Side-chain substitutions in a nanobody against a MarR family regulator

A site that mixes exposed hydrophobic groups with polar ones poses a double problem: a binder must cover the former while replacing the hydrogen bonds that the latter make with water. Here the target was a MarR family transcriptional regulator from Bifidobacterium, and the site combined a loop bearing proline and phenylalanine, a helix ending in histidine, and strands carrying tyrosine and lysine. All structures and binding changes described here were predicted by computation, not observed.

Target: MNVTDARASKVMESKIDGGSDDDARVHENTTLGNWKTRIVDGRRCVKVMAKRLRSFELTVDDWLILDAIAKHGGITMSRIAEETVLPAATLSRLVDRLTDEALVYRKANPFDRRQIQVYVSQRGMHLLEKVADDLEGE

Starting nanobody: QVQLVESGGGLVQAGGSLRLSCAASGSTFRLLQMGWYRQAPGKQRDFLAVIDLAGNTNYADSVKGRFTISRDNAKNTAYLQMNSLKVEDTAVYYCAAIYNDESLELYWGQGTQVTVSS

Predicted structure:
């Protein structure tokens, strides 16, 4: 389930009033214009989400990490990096901090004891539920 | 308590196929990571495959490409499709599961025998 993506999409779908012909002319290369639109839309989504997450004392990256882990039930650091598109050093520091805050924990994968996975704690799961409830509520 | 019951084992000719099922009860199935192991006589129990909550899978090299793990959350069941079976695949097959209660203990089924004849 990806409730936040759906809500962000609906908010971003609000009509921009009175589209400008000048804007269309500036973006003659539609492929390049599409990339610019995606990047700007992503930045807007980050700003909206960051504002909503402030009362939970979570950054957008914190939330992305928690959500990625919870969706799998437990995954490796390399898989978190792939899913969140975070640089390895940044991810390591953030997971260390989330561990210090008791929101995640590291433990050997019971299916492969040589592999260490990251798991969301009960406290982390309750926090994610509160975030999801807030995003669905008015 | 998670309870796991395997079925679908039996005798099959080399090159054949067999589908194992693992029915789970006593816990919310969609929150279980599900896996399969096997144990040949005189050998340790070997990991074969796992499927996580999102449906992502991982396989032991020895069965990659021949075995497929899947799950049906509506039926509370995990499956192991075994194709191109070899005599070396003869073993007792065990379903396993974990539930994230921070203990991360494996729950085991009782096992089902698979015998591959040449």
């Amino acid at each position: 389930m990806n409730v936040t993506d759906a809500r962000a999409s609906k908010v971003m779908e609000s009509k921009i009033d009175g589209g400008s012909d000048d804007d269309a002319r500036v973006h003659e290369n539609t492929t390049l214009g599409n990339w610019k639109t995606r990047i700007v839309d992503g930045r807007r989504c980050v700003k909206v989400m960051a504002k909503r997450l402030r009362s939970f004392e979570l950054t957008v990256d914190d939330w992305l990490i928690l959500d990625a882990i919870a969706k799998h039930g437990g995954i490796t650091m390399s898989r978190i990096a792939e899913e969140t598109v975070l640089p390895a050093a940044t991810l390591s520091r953030l997971v260390d901090r989330l561990t210090d805050e008791a929101l995640v924990y590291r433990k050997a994968n019971p299916f492969d004891r040589r592999q260490i996975q990251v798991y969301v704690s009960q406290r982390g799961m309750h926090l994610l539920e509160k975030v999801a409830d807030d995003l669905e509520g008015e | 308590q998670v309870q796991l019951v395997e079925s679908g084992g039996g005798l099959v000719q080399a090159g054949g196929s067999l589908r194992l099922s693992c029915a789970a009860s006593g816990s919310t199935f969609r929150l279980l990571q599900m896996g399969w192991y096997r144990q040949a006589p005189g050998k340790q129990r070997d990991f074969l495959a796992v499927i996580d909550l999102a449906g992502n899978t991982n396989y032991a090299d020895s069965v990659k490409g021949r075995f497929t793990i899947s799950r049906d959350n509506a039926k509370n069941t995990a499956y192991l499709q075994m194709n191109s079976l070899k005599v070396e695949d003869t073993a007792v097959y065990y379903c396993a599961a974990i539930y994230n209660d921070e203990s991360l203990e494996l729950y085991w089924g009782q096992g089902t025998q698979v015998t591959v004849s040449s």

Residues are numbered sequentially along each chain, not by an antibody convention. Every substitution was made in the binder, on the best design so far.

The complex bearing L106P, in CDR3, was predicted to be far looser than that of the starting design. L106 had rested against target P110 and F111, whereas the mutant had no reliable placement. Proline may have shortened this hydrophobic cover or strained the loop.

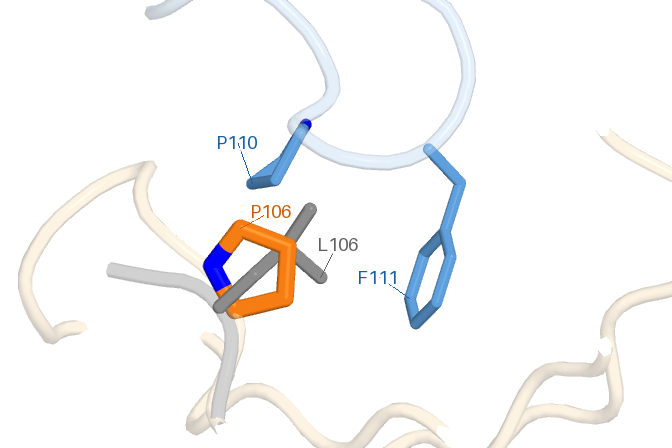
L106P overlaid on the earlier pose near target P110 and F111, with the old side chain gray, the new one orange and target residues blue. The close-ups each come from a single predicted structure, whose polar contacts are dashed; only those that persist from model to model count as bonds in the text.

Adding N100D in CDR3 was expected to make binding much weaker. N100 had hydrogen-bonded to target Y105 and the backbone of V120, and no credible pose emerged with aspartate. A carboxylate cannot donate hydrogen bonds as an amide does, and is costlier to remove from water; either might have mattered.

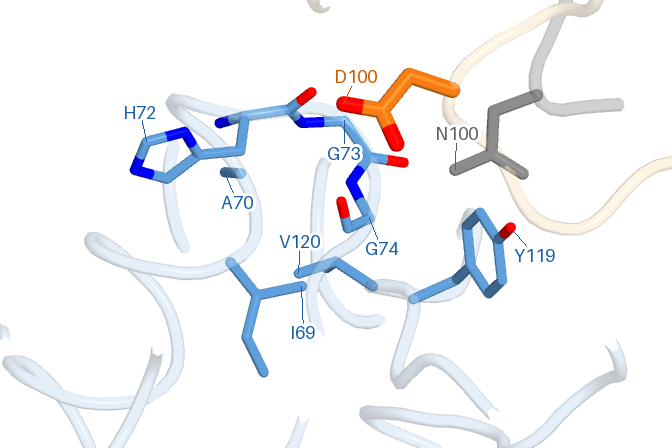
N100D overlaid on the earlier pose near target Y119 and V120.

The binder with V50T, in CDR2, fell far behind the starting design in predicted binding. V50 had joined binder Q33, Y37, F47, I98 and L106 around target F111, but the mutant's position was uncertain. Threonine is shaped much like valine, so the likely fault was a hydroxyl in a largely nonpolar pocket.

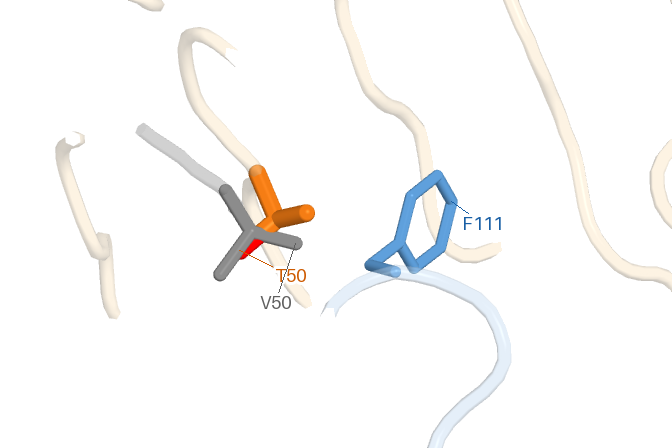
V50T beside target F111.

In the S103T mutant, modelled recognition of the target was much poorer. S103, in CDR3, had formed a backbone hydrogen bond with target K107, and the mutant could not be placed with confidence. Threonine could in principle make the same bond, so its branched side chain perhaps disturbed the loop.

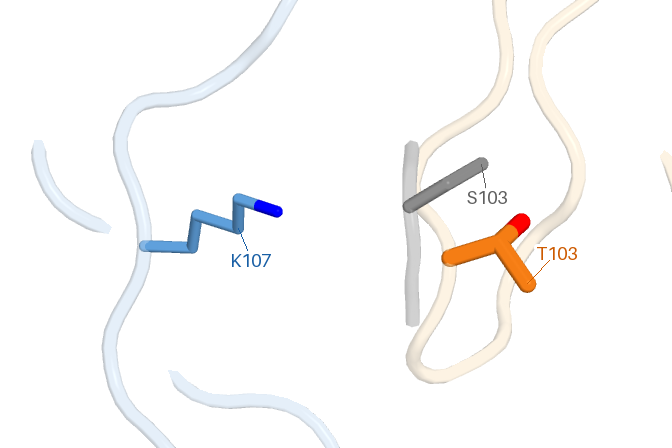
S103T overlaid on the earlier pose near target K107.

With A96L, at the base of CDR3, the predicted complex was far looser. Alanine had only grazed target F111, and leucine gave no dependable pose. The larger side chain probably took up space needed by the ring or by neighboring binder residues.

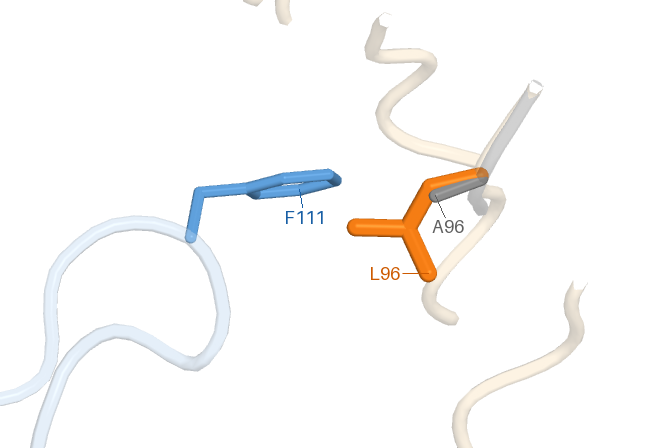
A96L overlaid on the earlier pose near target F111.

Introducing L53G in CDR2 greatly weakened computed binding. L53 had lain against target H72 and G73, with a main-chain hydrogen bond to H72. The glycine mutant found no convincing orientation, plausibly because it gave up the packing and made the loop more flexible.

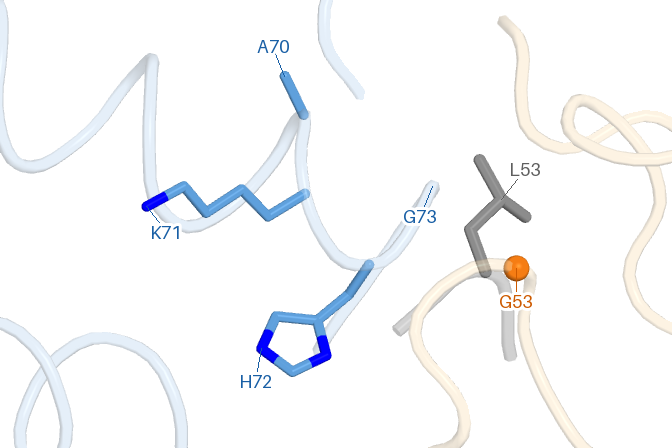
L53G overlaid on the earlier pose near target H72 and G73.

The binder with E102F, in CDR3, was predicted to underperform the starting design badly. E102 had touched target Y105 and S121, and hydrogen-bonded to K107 through its own backbone and to the backbone of Q122. No trustworthy pose remained with phenylalanine, whose rigid ring could presumably not replace a flexible, polar side chain.

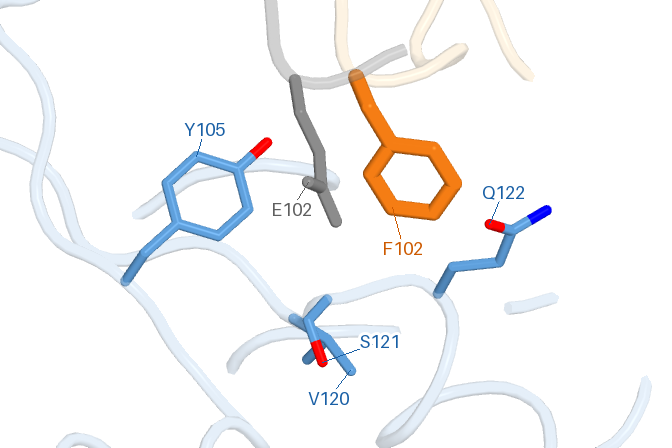
E102F near target Y105, S121 and Q122.

In the L53P mutant, predicted recognition was much poorer. The contacts of leucine with target H72 and G73 gave way to an ill-defined complex. Although proline is nonpolar, it lacks a backbone NH and restricts the chain, which may have prevented the main-chain pairing with H72.

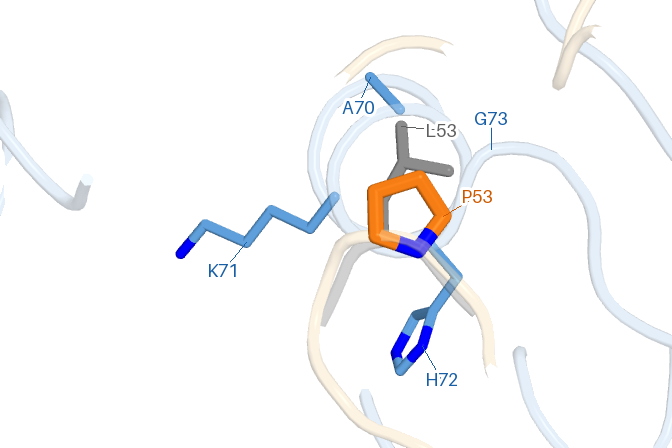
L53P overlaid on the earlier pose near target H72 and G73.

The complex bearing N56S, in CDR2, was likely tighter than that of the starting design. Asparagine and serine both merely brushed target H72 and R79, so the contacts did not explain the gain. The substitution was kept in the best design so far.

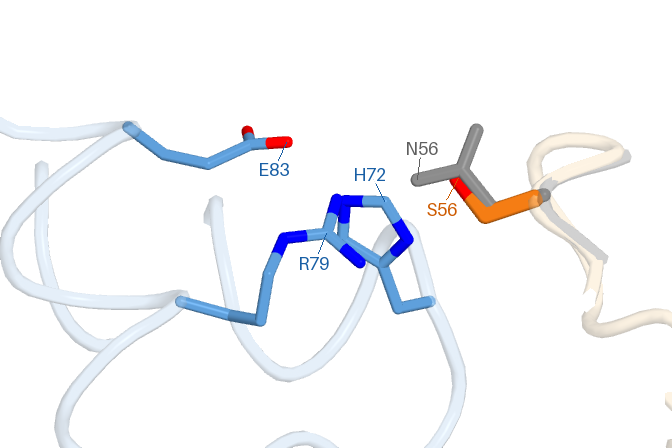
N56S near target H72, R79 and E83.

Adding D52N in CDR2 to this design was expected to weaken binding. Both aspartate and asparagine leaned on target H72 and hydrogen-bonded to it. The negative charge may have helped in this setting, but the contacts showed no cause for the loss.

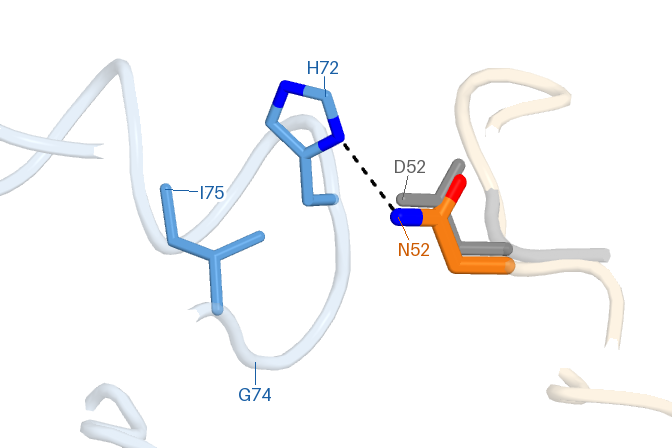
D52N near target H72, G74 and I75.

The binder with L53R fell far short of the best design so far in predicted binding. Arginine still met target H72 and G73 and gained a hydrogen bond to the backbone of A70, while binder Y37 gained one to the backbone of target F111. However, the main-chain bond to H72 was lost, suggesting that the new bonds were poor compensation for the fit that leucine allowed.

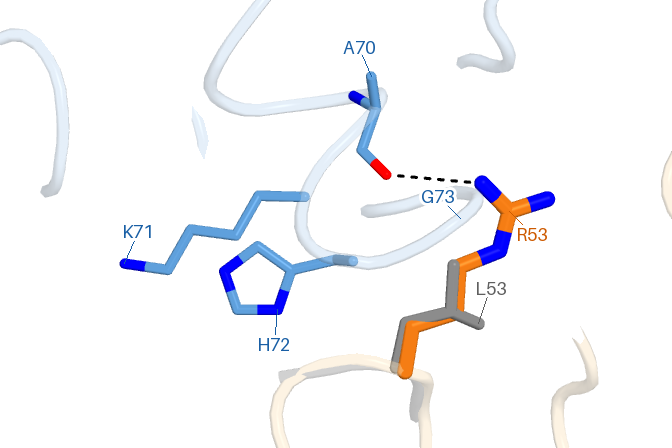
L53R near target A70, H72 and G73.

In the L53H mutant, computed recognition was much poorer. Where leucine had fitted against target H72 and G73, histidine yielded no reliable arrangement. Together with glycine, proline and arginine, this suggested that the position needed a medium-sized aliphatic side chain on an ordinary backbone.

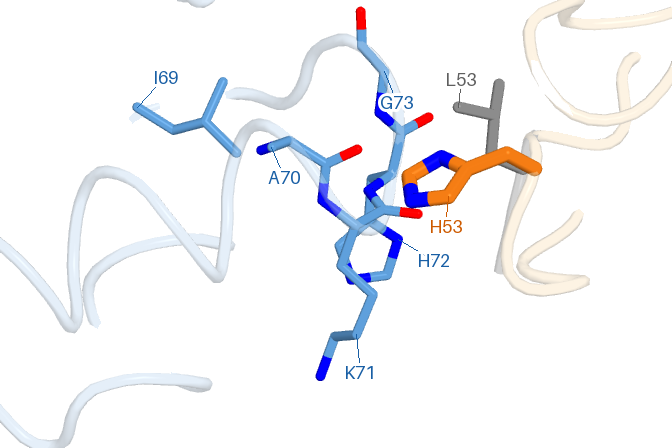
L53H overlaid on the earlier pose near target H72 and G73.

With L31V, in CDR1, the predicted complex was far tighter than with the best design so far. Neither leucine nor valine touched the target consistently. Instead, binder F29 now reached target Q122 and binder L32 settled against target G73 and Y119, while binder N100 lost its hydrogen bonds to target Y105 and V120. Valine may have reshaped CDR1 so that its hydrophobic neighbors could engage. L31V was carried forward with N56S.

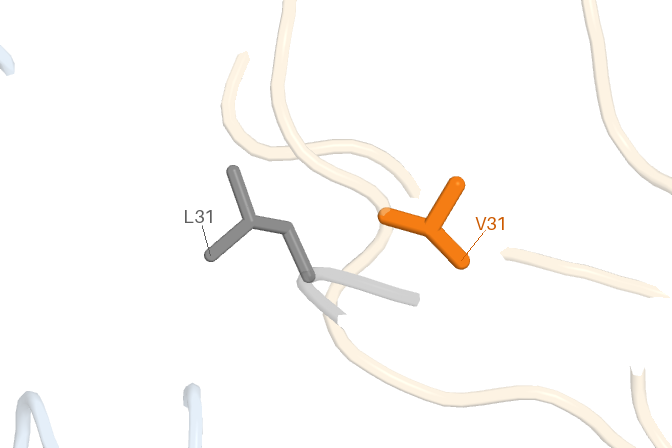
L31V, with no target residue close enough to be drawn.

Adding D52N to this double mutant made little difference to expected binding. As before, either side chain touched and hydrogen-bonded to target H72. The earlier advantage of aspartate thus seemed to depend on the rest of the interface. D52 was retained.

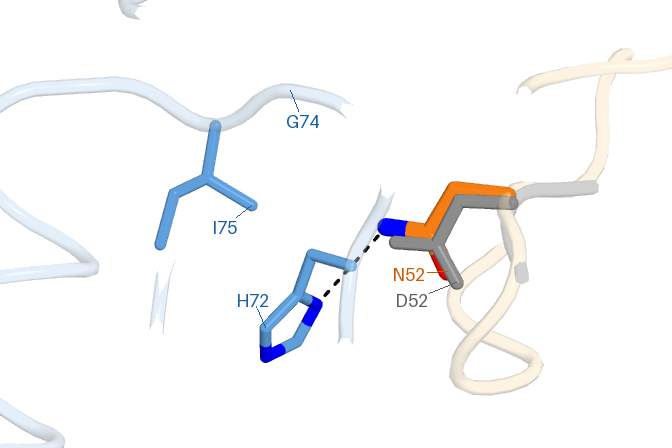
D52N in the double mutant, near target H72, G74 and I75.

The binder with A54D, in CDR2, was predicted to underperform the best design so far. A54 had nestled against target K71 and H72, with a main-chain hydrogen bond to K71. Aspartate gave up K71, hydrogen-bonded to H72 and formed a salt bridge with target R79. Binder R30 also reached target A70 and M125, and binder D52 bonded to the backbone of target G73. Yet binder D52 and L53 lost their hydrogen bonds to H72, and binder Q33 lost its bond to G73. The salt bridge apparently did not repay the disruption of this network.

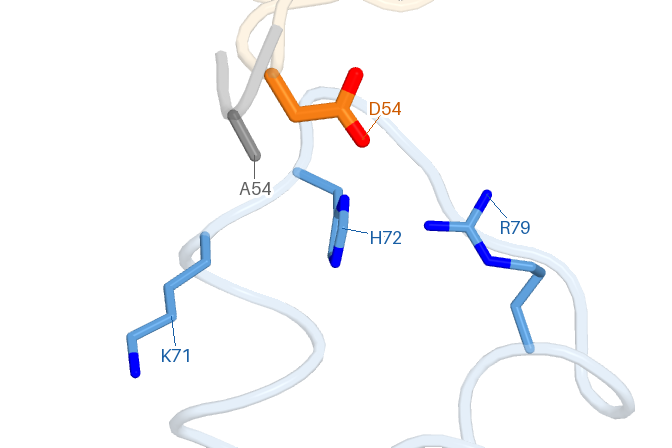
A54D near target K71, H72 and R79.

In the L104P mutant, modelled recognition was about equal to that of the best design so far. L104, in CDR3, had lain across target Y105, K107 and Y119, whereas proline only skimmed K107, P110 and R113. Contacts of binder Q33 with target F111 and binder E102 with target S121 also disappeared. Why these losses cost so little was unclear, and the substitution was not kept.

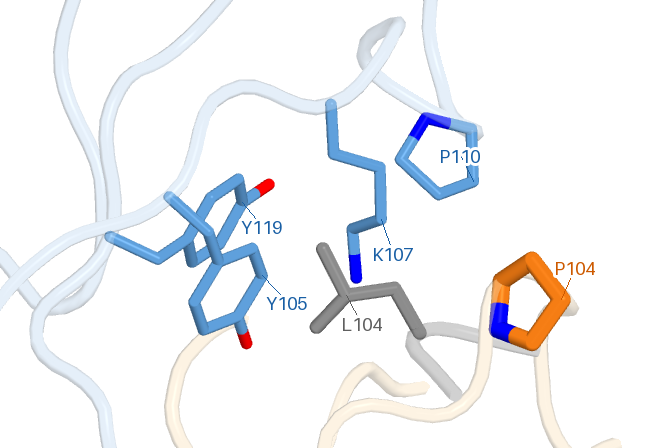
L104P near target Y105, K107, P110 and Y119.

The best design overall carried L31V and N56S. It had a confidently modelled interface and was predicted to bind far better than the starting nanobody.

Final nanobody: QVQLVESGGGLVQAGGSLRLSCAASGSTFRVLQMGWYRQAPGKQRDFLAVIDLAGSTNYADSVKGRFTISRDNAKNTAYLQMNSLKVEDTAVYYCAAIYNDESLELYWGQGTQVTVSS

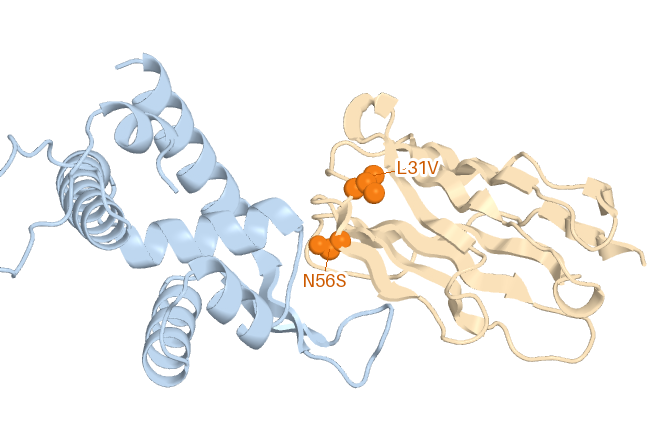
The final complex, with the target pale blue, the binder pale orange and the substituted side chains as orange spheres.

The predictions favored a largely hydrophobic pocket for target F111 and P110, built from binder Y37, F47, V50, I98 and L106, with a small residue at 96. Around target K71 to G73, they favored main-chain pairing supported by leucine at binder position 53 and alanine at 54, with a hydrogen-bonding partner for H72 at 52 and serine at 56. Along target Y105, K107 and Y119 to Q122, they favored keeping binder N100, E102 and S103, while 104 tolerated proline. Valine at binder position 31 was preferred, probably because it let F29 and L32 reach the target. The changes to avoid were added polarity or bulk around target F111, proline at binder 106, a charge at 100, branching at 103, an aromatic ring at 102, and new polar contacts gained at the expense of the backbone bonds to target K71 and H72.